# Mutating an antibody against a TPM domain protein

The target was a TPM domain-containing protein from an unclassified Candidatus Omnitrophota bacterium, and its sequence may represent just one domain. The binding site spanned helices, strands and loops rich in lysine, arginine and histidine.

Target sequence: MVKYLDKNSEAEVTAAIRRAEHKTSGEIRVHLRRKCKGDVFEAARKIFHKLRMHKTKHRNAVLIYVALDSRQFAVLGDRGIHEKVGDLFWKETRDKMKSLFSQARVKEAIVAGVMDAGEKLKYYFPTEKADKNELSDTITAD

Starting antibody Fv: VH: EVQLEQSGAELMKPGASVKISCKATGYKFTWYTIEWIKQRPGHSLEWIGEIDLWYDTDYYNEKVKGKVTFTADASSNTAYMQLSSLTSEDSAVYYCAREDKGDMYWGQGTTLTVSS VL: DIELTQSPATLSVTPGDSVSLSCRASQSVKDSLHWYQQKSHESPRLLIKYASESISGIPSRFSGSGSGTDFTLSINSVETEDFGVYFCQQIYKGHDTFGGGTKLDIK

Folding the sequences together gives this model.
């Protein structure tokens, strides 16, 4: 892939984010890059902060970070999620994504992660009134 | 009860450095962001930046790049802001604040006077 | 940066008057706008969060309205303790800015 995602895949991921967010007050974002230098969790934390994703009312944003050429990814939920569920909450989500990535099904892996995050957040952070704490971009890249 | 207690007033010479402390009580210190705000006499409030203690990351207003450094000591529940290469433009009251779900809890302020 | 323009700069009133203070953003901040009161030699006091949400311990005569770019703080029946400077703050996407303030004076 010369670019991150083709136009149809990007649209599918965007639609998945909107569907997942419909059920929860949590905001889900995808960040794509080619390579990750060093630890992927640390890189995801830096992007999370650069995108100001910790600035949601409930501290319940989720970043799906993918370094395509490095074959690394992270699922990073903010402090408000950790407060309710603890450290192991995302393990199943990561396992689903890892399985699809190992089959070179990149778009499907990202969509699965997004949809699973939405379902997991639905119980703890049900939908409130629309548009509060909305982050601007659904997919970002560098 | 959330409380932020700042260090006392400072009188400094140009070119020096100063470190202002902000001691937090009444909440889980490492779970929240500490924000720093400047107010020069007769001026509005100016956001300097923040340190997010959950991620141990900081973010600075571009206008203060190179001037300000944030640190924190979780064992003493204290955040710090250091200003370097002081000028008269740094004379102001400096506040720390803790944000949570839009609630803002402010320290009492620390007056810095840089006499030129 | 998102600029916040407050008007009027100064407002002189008699206790018992009802007043409205304006804050306009240079672009939409949705409801991510807070209102503060600051008295001389004191730290700011949060009055209203997220445009219209009340704060425990703040008198009910303070209320907020608006969204997007135009916001209003209303004070019904101003009391002598209400004199001071009022600031708006936007926190949209974490690039915080403050308005220039409105001074509320007694006359």
């Amino acid at each position: 892939m010369v670019k991150y995602l083709d136009k149809n895949s990007e649209a599918e991921v965007t639609a998945a984010i909107r569907r997942a967010e419909h059920k929860t007050s949590g905001e889900i974002r995808v960040h794509l890059r080619r390579k990750c230098k060093g630890d992927v969790f640390e890189a995801a934390r830096k992007i999370f902060h650069k995108l100001r994703m910790h600035k949601t009312k409930h501290r319940n944003a989720v970043l799906i970070y993918v370094a395509l050429d490095s074959r690394q990814f992270a699922v990073l939920g903010d402090r408000g999620i950790h407060e309710k569920v603890g450290d192991l909450f995302w393990k199943e989500t990561r396992d689903k994504m890892k399985s699809l990535f190992s089959q070179a099904r990149v778009k499907e892996a990202i969509v699965a992660g997004v949809m699973d995050a939405g379902e997991k957040l639905k119980y703890y952070f049900p939908t409130e009134k629309a548009d509060k704490n909305e982050l601007s971009d659904t997919i970002t890249a560098d | 009860e959330v409380q932020l207690e700042q260090s006392g007033a400072e009188l400094m010479k140009p070119g020096a450095s100063v470190k202002i402390s902000c001691k937090a009580t009444g909440y889980k210190f490492t779970w929240y962001t500490i924000e720093w705000i400047k107010q020069r006499p007769g001026h509005s409030l100016e956001w300097i930046g923040e340190i997010d203690l959950w991620y141990d990351t900081d973010y600075y207003n571009e206008k203060v790049k190179g001037k300000v450094t944030f640190t924190a000591d979780a064992s003493s529940n204290t955040a710090y802001m250091q200003l370097s290469s002081l000028t008269s433009e740094d004379s102001a009251v400096y506040y720390c604040a803790r944000e949570d779900k839009g609630d803002m809890y402010w320290g009492q302020g620390t007056t810095l006077t840089v006499s030129s | 940066d998102i600029e916040l323009t407050q008007s009027p700069a100064t407002l002189s009133v008699t206790p018992g008057d009802s007043v409205s203070l304006s804050c306009r953003a240079s672009q939409s901040v949705k409801d991510s706008l807070h209102w503060y009161q600051q008295k001389s030699h004191e730290s700011p006091r949060l009055l209203i969060k997220y445009a219209s949400e009340s704060i425990s311990g703040i008198p009910s005569r303070f209320s907020g309205s608006g969204s997007g770019t135009d916001f209003t703080l209303s004070i019904n029946s101003v009391e002598t303790e209400d004199f001071g400077v009022y600031f708006c703050q936007q926190i949209y996407k974490g690039h915080d800015t403050f308005g220039g303030g409105t001074k509320l004076d007694i006359k």

Every structure and binding outcome here was computed, and none was measured. Numbering runs sequentially along each chain, without an antibody numbering scheme. Antibody residues are marked heavy or light, and unmarked residues belong to the target. Each mutant was compared with the parent sequence, meaning the best design up to that point.

## 1. Heavy Tyr32 to Phe, heavy Trp54 to Met

Heavy Tyr32 in CDR-H1 rested against Arg79, and heavy Trp54 in CDR-H2 covered Arg79 and His82. The prediction flagged an affinity loss, so the parent stayed. Both replacements still touched Arg79, but the His82 contact disappeared, as did a salt bridge from heavy Asp52 to Arg59. Methionine may have offered arginine a poorer surface than a flat ring, though the missing tyrosine hydroxyl could also have mattered.

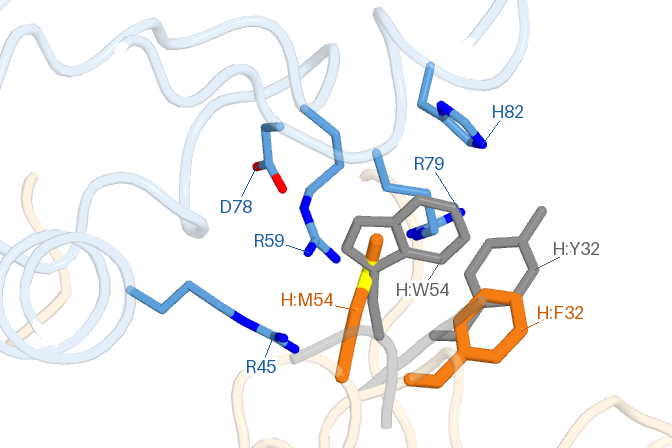
Heavy Trp54 to Met and Tyr32 to Phe near Arg79 and His82, with old side chains gray, new ones orange and target residues blue. These views use one predicted model apiece and draw its polar contacts as dashes; the text follows the consensus of the predictions, so the two can differ.

## 2. Heavy Tyr55 to Ile, light Tyr50 to Ser

Heavy Tyr55 in CDR-H2 lay against Arg45, Phe48 and Leu76 and hydrogen-bonded to Asp78. Light Tyr50 in CDR-L2 touched Lys57. Compared with the parent, the mutant showed a large loss of predicted affinity and was dropped. It could not be placed reliably on the target. Short, branched isoleucine may have fitted the patch poorly, but either mutation could have been responsible.

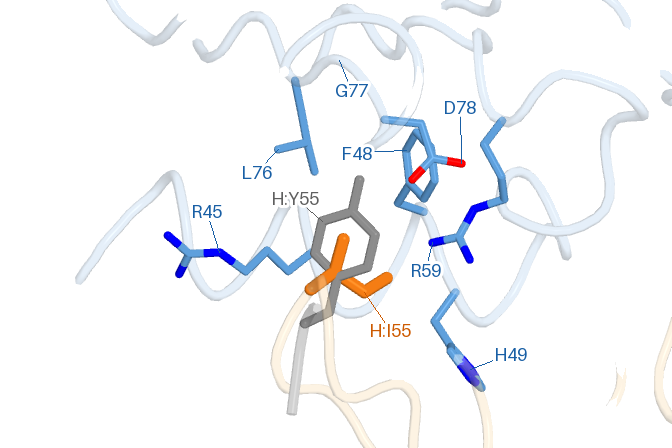
Heavy Tyr55 to Ile near Arg45, Phe48, Leu76 and Asp78.

## 3. Heavy Lys101 to Tyr, light Ile91 to Asp

Heavy Lys101 in CDR-H3 leaned on Lys57, while light Ile91 in CDR-L3 had no consistent contact. Predicted binding improved, and both mutations entered the parent sequence. The tyrosine spread over Thr56, Lys57 and Glu134, hydrogen-bonding to the last, and the aspartate formed a salt bridge with Lys55. Removing a positive charge and adding a negative one probably both suited this basic loop.

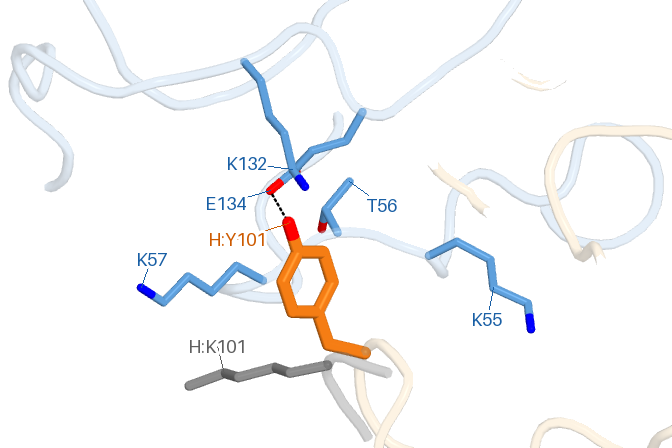
Heavy Lys101 to Tyr near Thr56, Lys57 and Glu134, with the old binder laid onto the new pose.

## 4. Heavy Thr33 to Leu, heavy Asp58 to Ser

Heavy Thr33 in CDR-H1 only grazed His54, and heavy Asp58 in CDR-H2 grazed His49. Versus the parent, this mutant was predicted to be a far weaker binder and was discarded. Leucine settled against His54, but serine made no lasting contact. Heavy Thr57 lost its hydrogen bonds to His49 and heavy Tyr59 left Arg52, suggesting that CDR-H2 had been disturbed.

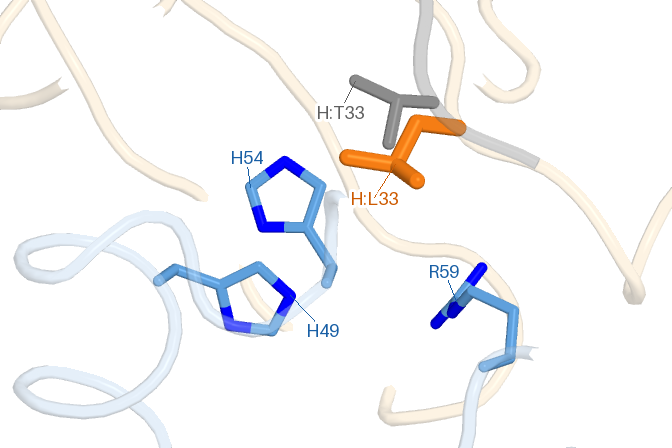
Heavy Thr33 to Leu near His49, His54 and Arg59.

## 5. Heavy Glu99 to Asp, light Gly94 to Thr

Heavy Glu99 in CDR-H3 lay along Lys55 in a salt bridge, and the backbone of light Gly94 in CDR-L3 hydrogen-bonded to Arg52. Modelled recognition of the target was poorer than in the parent, which was retained. Aspartate kept the bridge with less packing, and threonine made a backbone hydrogen bond with Lys50. Heavy Thr57 lost its hold on Arg45 and His49, a possible cost that neither mutation directly explained.

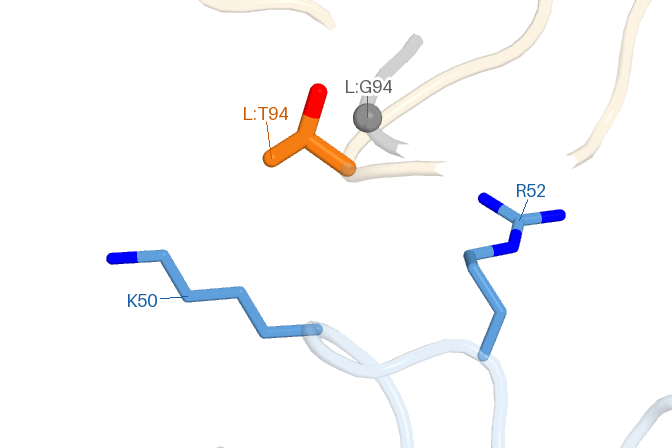
Light Gly94 to Thr near Lys50 and Arg52.

## 6. Heavy Thr33 to His, heavy Glu50 to Lys

Heavy Thr33 skimmed His54, while heavy Glu50 in CDR-H2 hydrogen-bonded to His49 and His54 and formed a salt bridge with Arg52. The pair is worth a look because it severely impaired predicted binding, and it was rejected. No dependable complex emerged. Lysine facing Arg52 and Lys55 was probably repelled, and histidine may have added crowding.

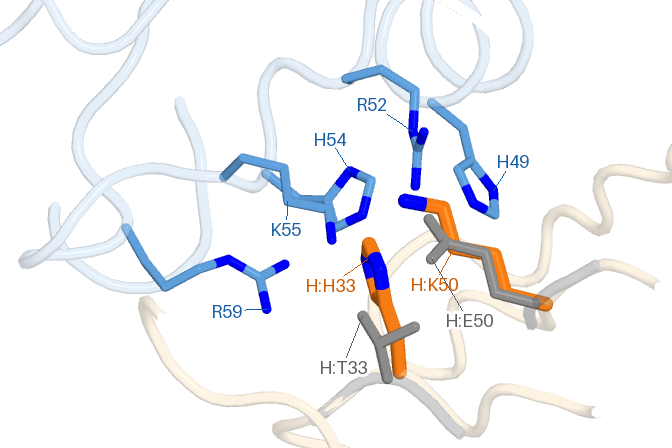
Heavy Glu50 to Lys and Thr33 to His near His49, Arg52 and His54, with the mutant laid onto the parent's pose.

## 7. Heavy Glu50 to Gln, heavy Trp54 to Tyr

Heavy Glu50 engaged His49, Arg52 and His54, and heavy Trp54 covered Arg79 and His82. The prediction flagged little change in affinity, so the parent stood. Glutamine hydrogen-bonded to Arg52 and His54, while tyrosine kept Arg79 but let go of His82. Apparently neither that salt bridge to Arg52 nor the His82 contact was essential.

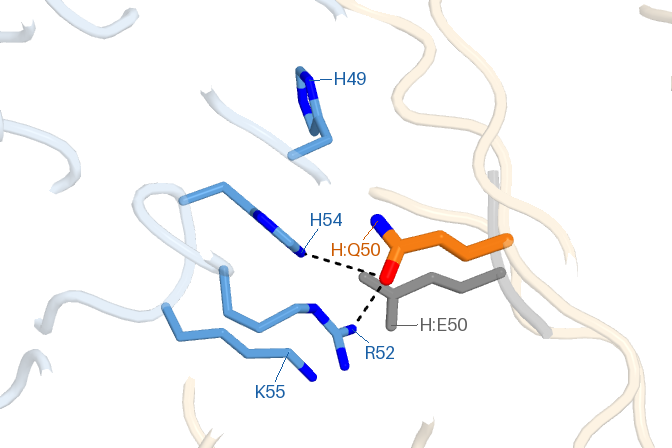
Heavy Glu50 to Gln near His49, Arg52 and His54.

## 8. Heavy Asp52 to Tyr, light Gly94 to Thr

Heavy Asp52 in CDR-H2 formed a salt bridge with Arg59, and light Gly94 bonded to Arg52 through its backbone. Compared with the parent, the mutant gained predicted affinity, and both mutations were carried forward. Tyrosine nestled against His49, His54 and Asp78 and hydrogen-bonded to Arg59 and Asp78, while heavy Asp100 took over the Arg59 bridge. Threonine merely brushed Arg52, making tyrosine the likelier contributor, although it was not tested alone.

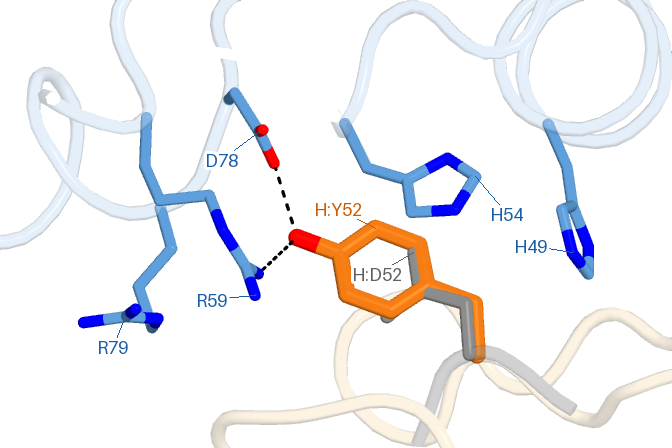
Heavy Asp52 to Tyr among His49, His54, Arg59 and Asp78.

## 9. Heavy Thr33 to Leu, heavy Tyr55 to Met

Heavy Thr33 just reached His54. Heavy Tyr55 lay against Arg45, Phe48 and Leu76 and hydrogen-bonded to the Gly77 backbone. Predicted binding was essentially unaffected, and neither mutation was kept. Methionine covered the same patch without the hydrogen bond, suggesting that greasy contact sufficed. Leucine again met His54, and its tolerance here cast suspicion on heavy Asp58 to Ser in mutant 4.

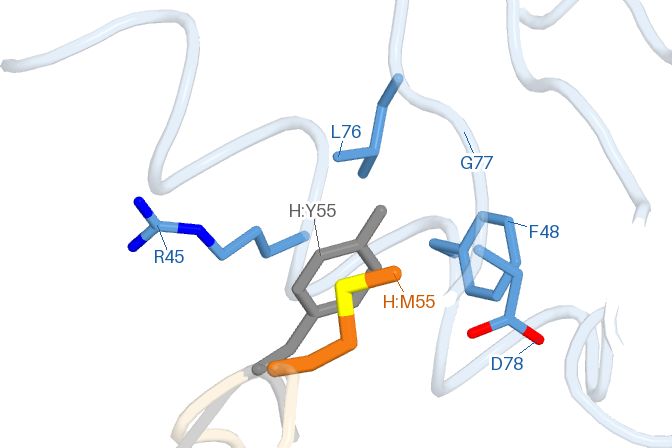
Heavy Tyr55 to Met near Arg45, Phe48, Leu76 and Gly77.

## 10. Heavy Tyr55 to Met, heavy Glu99 to Asp

Heavy Tyr55 occupied the Phe48 patch, and heavy Glu99 paired with Lys55. Versus the parent, the mutant was predicted to be about as good a binder, so nothing was adopted. Methionine added contact with Asp78 and a backbone hydrogen bond to Arg45, and aspartate preserved the Lys55 bridge. These gains may have been offset as heavy Tyr52 left His49 and heavy Asp100 released Arg59.

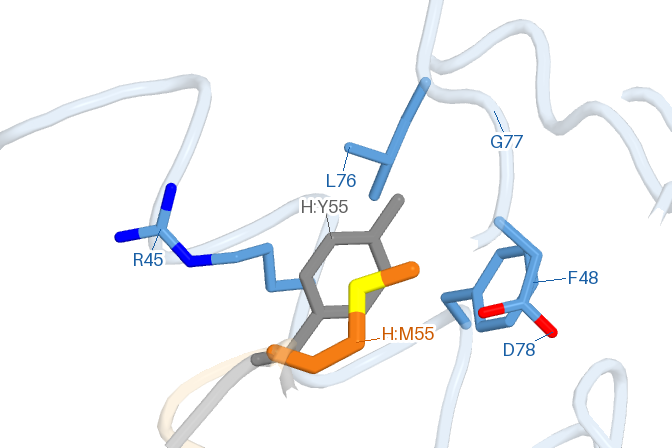
Heavy Tyr55 to Met near Arg45, Phe48, Leu76 and Asp78.

## 11. Heavy Tyr101 to Leu, light Tyr92 to Leu

Heavy Tyr101 spanned Thr56, Lys57 and Glu134, and light Tyr92 in CDR-L3 rested on Ser136. Modelled recognition was far poorer than in the parent, and the mutant was set aside. Heavy Leu101 retained only Lys57, light Leu92 hardly reached Arg52, and light Lys93 lost Ser136. Lacking both ring and hydroxyl, the leucines probably loosened the grip on the loop carrying Glu134 and Ser136.

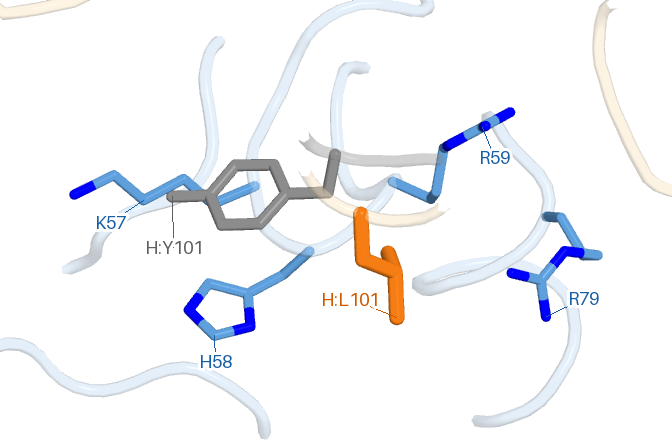
Heavy Tyr101 to Leu near Lys57, His58 and Arg59, with the old binder laid onto the new pose.

## 12. Heavy Tyr52 to Leu, heavy Tyr55 to Glu

Heavy Tyr52 linked His49, His54, Arg59 and Asp78, while heavy Tyr55 covered Arg45, Phe48 and Leu76. This pair deserves attention because it sharply impaired predicted binding, and it was not kept. Leucine touched only His49, glutamate made only a salt bridge with Arg45, and heavy Thr57 lost its packing against the helix. A new charge pair apparently could not replace so much close contact.

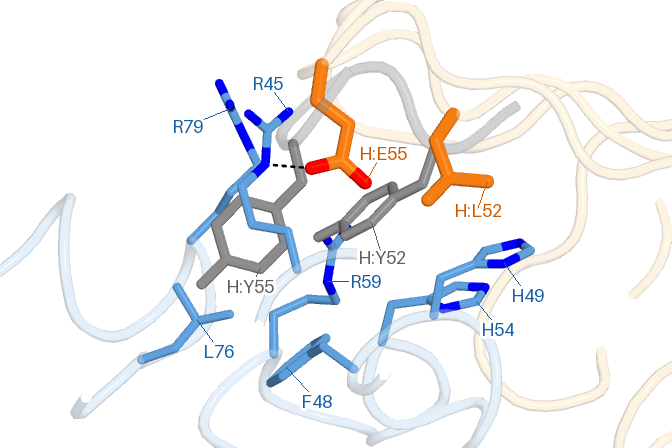
Heavy Tyr52 to Leu and Tyr55 to Glu near Arg45, Phe48, His49 and His54.

## 13. Heavy Glu50 to Ser, heavy Tyr55 to Met

Heavy Glu50 held His49, Arg52 and His54, and heavy Tyr55 sat in the Phe48 patch, bonded to Gly77. The prediction flagged an affinity gain, and this mutant became the parent sequence. Serine kept just a hydrogen bond to His49. Methionine touched Arg45, Phe48, Leu76 and Asp78, with a backbone hydrogen bond to Arg45.

Methionine had appeared in two neutral mutants, so serine or the combination probably mattered. A small side chain might have eased crowding beside heavy Tyr52, but the contacts did not establish this.

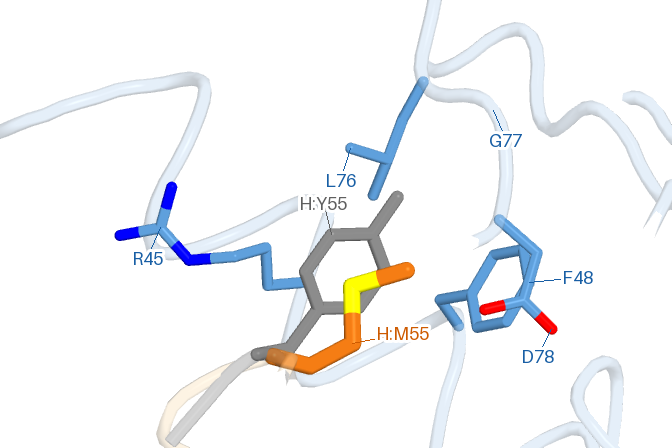
Heavy Tyr55 to Met beside Arg45, Phe48, Leu76 and Asp78.

## 14. Heavy Ile51 to Tyr, light Tyr92 to Glu

Heavy Ile51 in CDR-H2 grazed His49, and light Tyr92 lay against Ser136. Compared with the parent, the mutant showed about the same predicted affinity and was not adopted. Heavy Tyr51 remained peripheral, while glutamate hydrogen-bonded to Ser136. The light-chain ring thus seemed replaceable, pointing toward heavy Tyr101 as the greater loss in mutant 11.

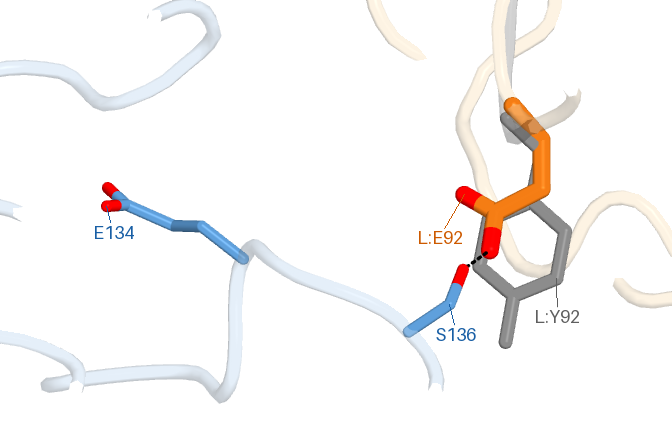
Light Tyr92 to Glu near Glu134 and Ser136.

## 15. Heavy Tyr52 to Arg, light Asp96 to Tyr

Heavy Tyr52 sat among His49, His54, Arg59 and Asp78, and light Asp96 in CDR-L3 formed a salt bridge with Arg52. Predicted binding suffered greatly, so the parent remained. Modelling gave no trustworthy placement. The mutations added positive charge and removed negative charge opposite a basic surface, and either could have done the damage.

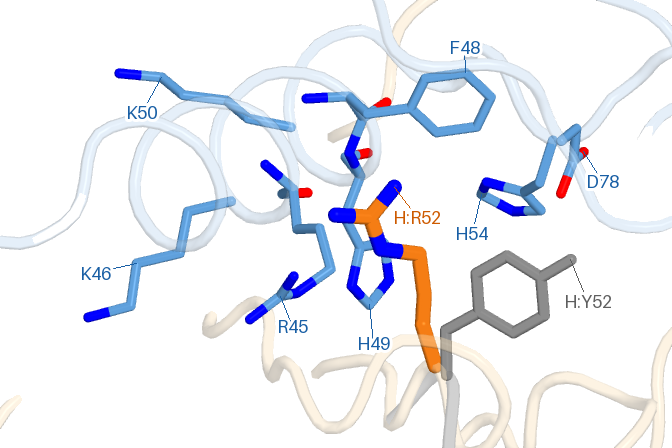
Heavy Tyr52 to Arg near His49, His54 and Asp78, with the mutant laid onto the parent's pose.

## 16. Heavy Trp54 to Asp, heavy Met55 to Tyr

Heavy Trp54 covered Arg79 and His82, and heavy Met55 touched Arg45, Phe48, Leu76 and Asp78. Versus the parent, the mutant was predicted to bind far more weakly and was discarded. Aspartate only brushed His49, and heavy Tyr55 met Arg45 and His49 instead of Phe48 and Leu76. Heavy Tyr52 lost its hydrogen bonds to Arg59 and Asp78. Since tyrosine had served at heavy 55 before, losing the tryptophan ring was the likelier cause.

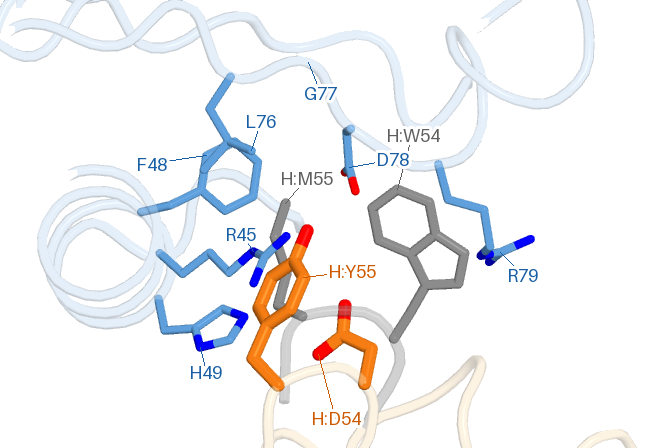
Heavy Met55 to Tyr and Trp54 to Asp near Arg45, Phe48, His49 and Arg79.

## 17. Heavy Trp54 to Phe, light Tyr92 to Arg

Heavy Trp54 lay over Arg79 and His82, and light Tyr92 touched Ser136. Modelled recognition roughly equalled that of the parent, which was kept. Phenylalanine contacted Asp78, Arg79 and His82, while arginine only skimmed Arg52 and the stretch from Glu134 to Ser136. A smaller ring seemed sufficient at heavy 54, and light 92 appeared to accept either charge.

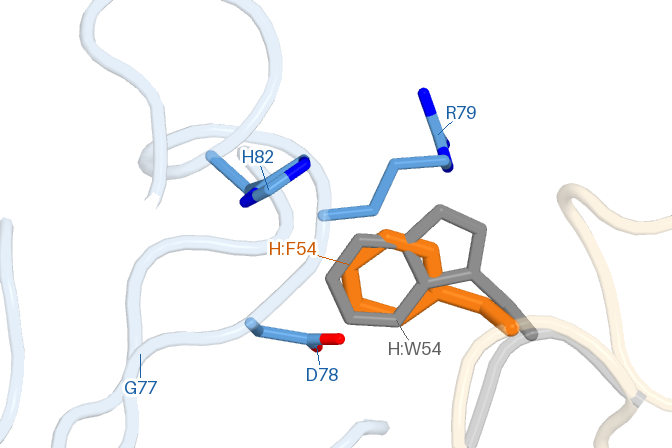
Heavy Trp54 to Phe near Asp78, Arg79 and His82.

## The best design and what the target wants

Mutant 13 was the best overall, with a confidently modelled interface and far better predicted binding than the start. It carried heavy Ser50, Tyr52, Met55 and Tyr101, and light Asp91 and Thr94.

Final antibody Fv: VH: EVQLEQSGAELMKPGASVKISCKATGYKFTWYTIEWIKQRPGHSLEWIGSIYLWMDTDYYNEKVKGKVTFTADASSNTAYMQLSSLTSEDSAVYYCAREDYGDMYWGQGTTLTVSS VL: DIELTQSPATLSVTPGDSVSLSCRASQSVKDSLHWYQQKSHESPRLLIKYASESISGIPSRFSGSGSGTDFTLSINSVETEDFGVYFCQQDYKTHDTFGGGTKLDIK

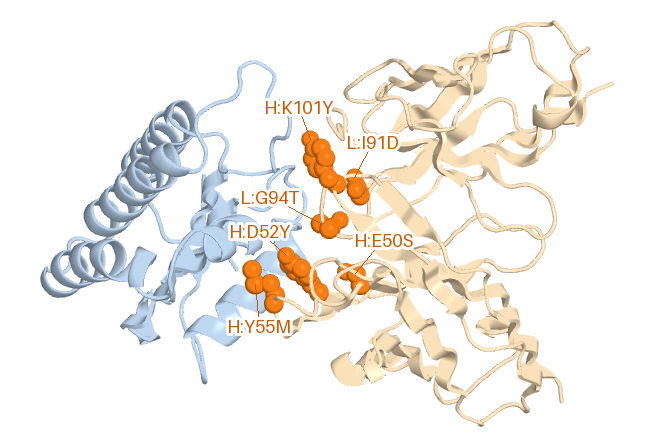
The final complex, with the target pale blue, the binder pale orange and side chains that differ from the start as orange spheres.

Because mutations came in pairs, these preferences are inferences. The predictions favored a core built on CDR-H2: tyrosine at heavy 52 to connect His49, His54, Arg59 and Asp78, an aromatic ring at heavy 54 against Arg79, and methionine or tyrosine at heavy 55 against Arg45, Phe48 and Leu76. Small, polar serine suited heavy 50, and heavy Thr57 helped hold His49.

Around that core, they favored tyrosine at heavy 101 against Thr56 and Lys57, and acidic partners for the target's basic residues: heavy Glu99 and light Asp91 for Lys55, heavy Asp100 for Arg59, and light Asp96 for Arg52. Light 92 was comparatively permissive.

They disfavored positive charge at heavy 50 or 52, acids at heavy 54 or 55, and leucine at heavy 52 or 101. Isoleucine at heavy 55 and serine at heavy 58 were also suspect. Even on this basic target, the predictions favored keeping close packing over trading it for a salt bridge.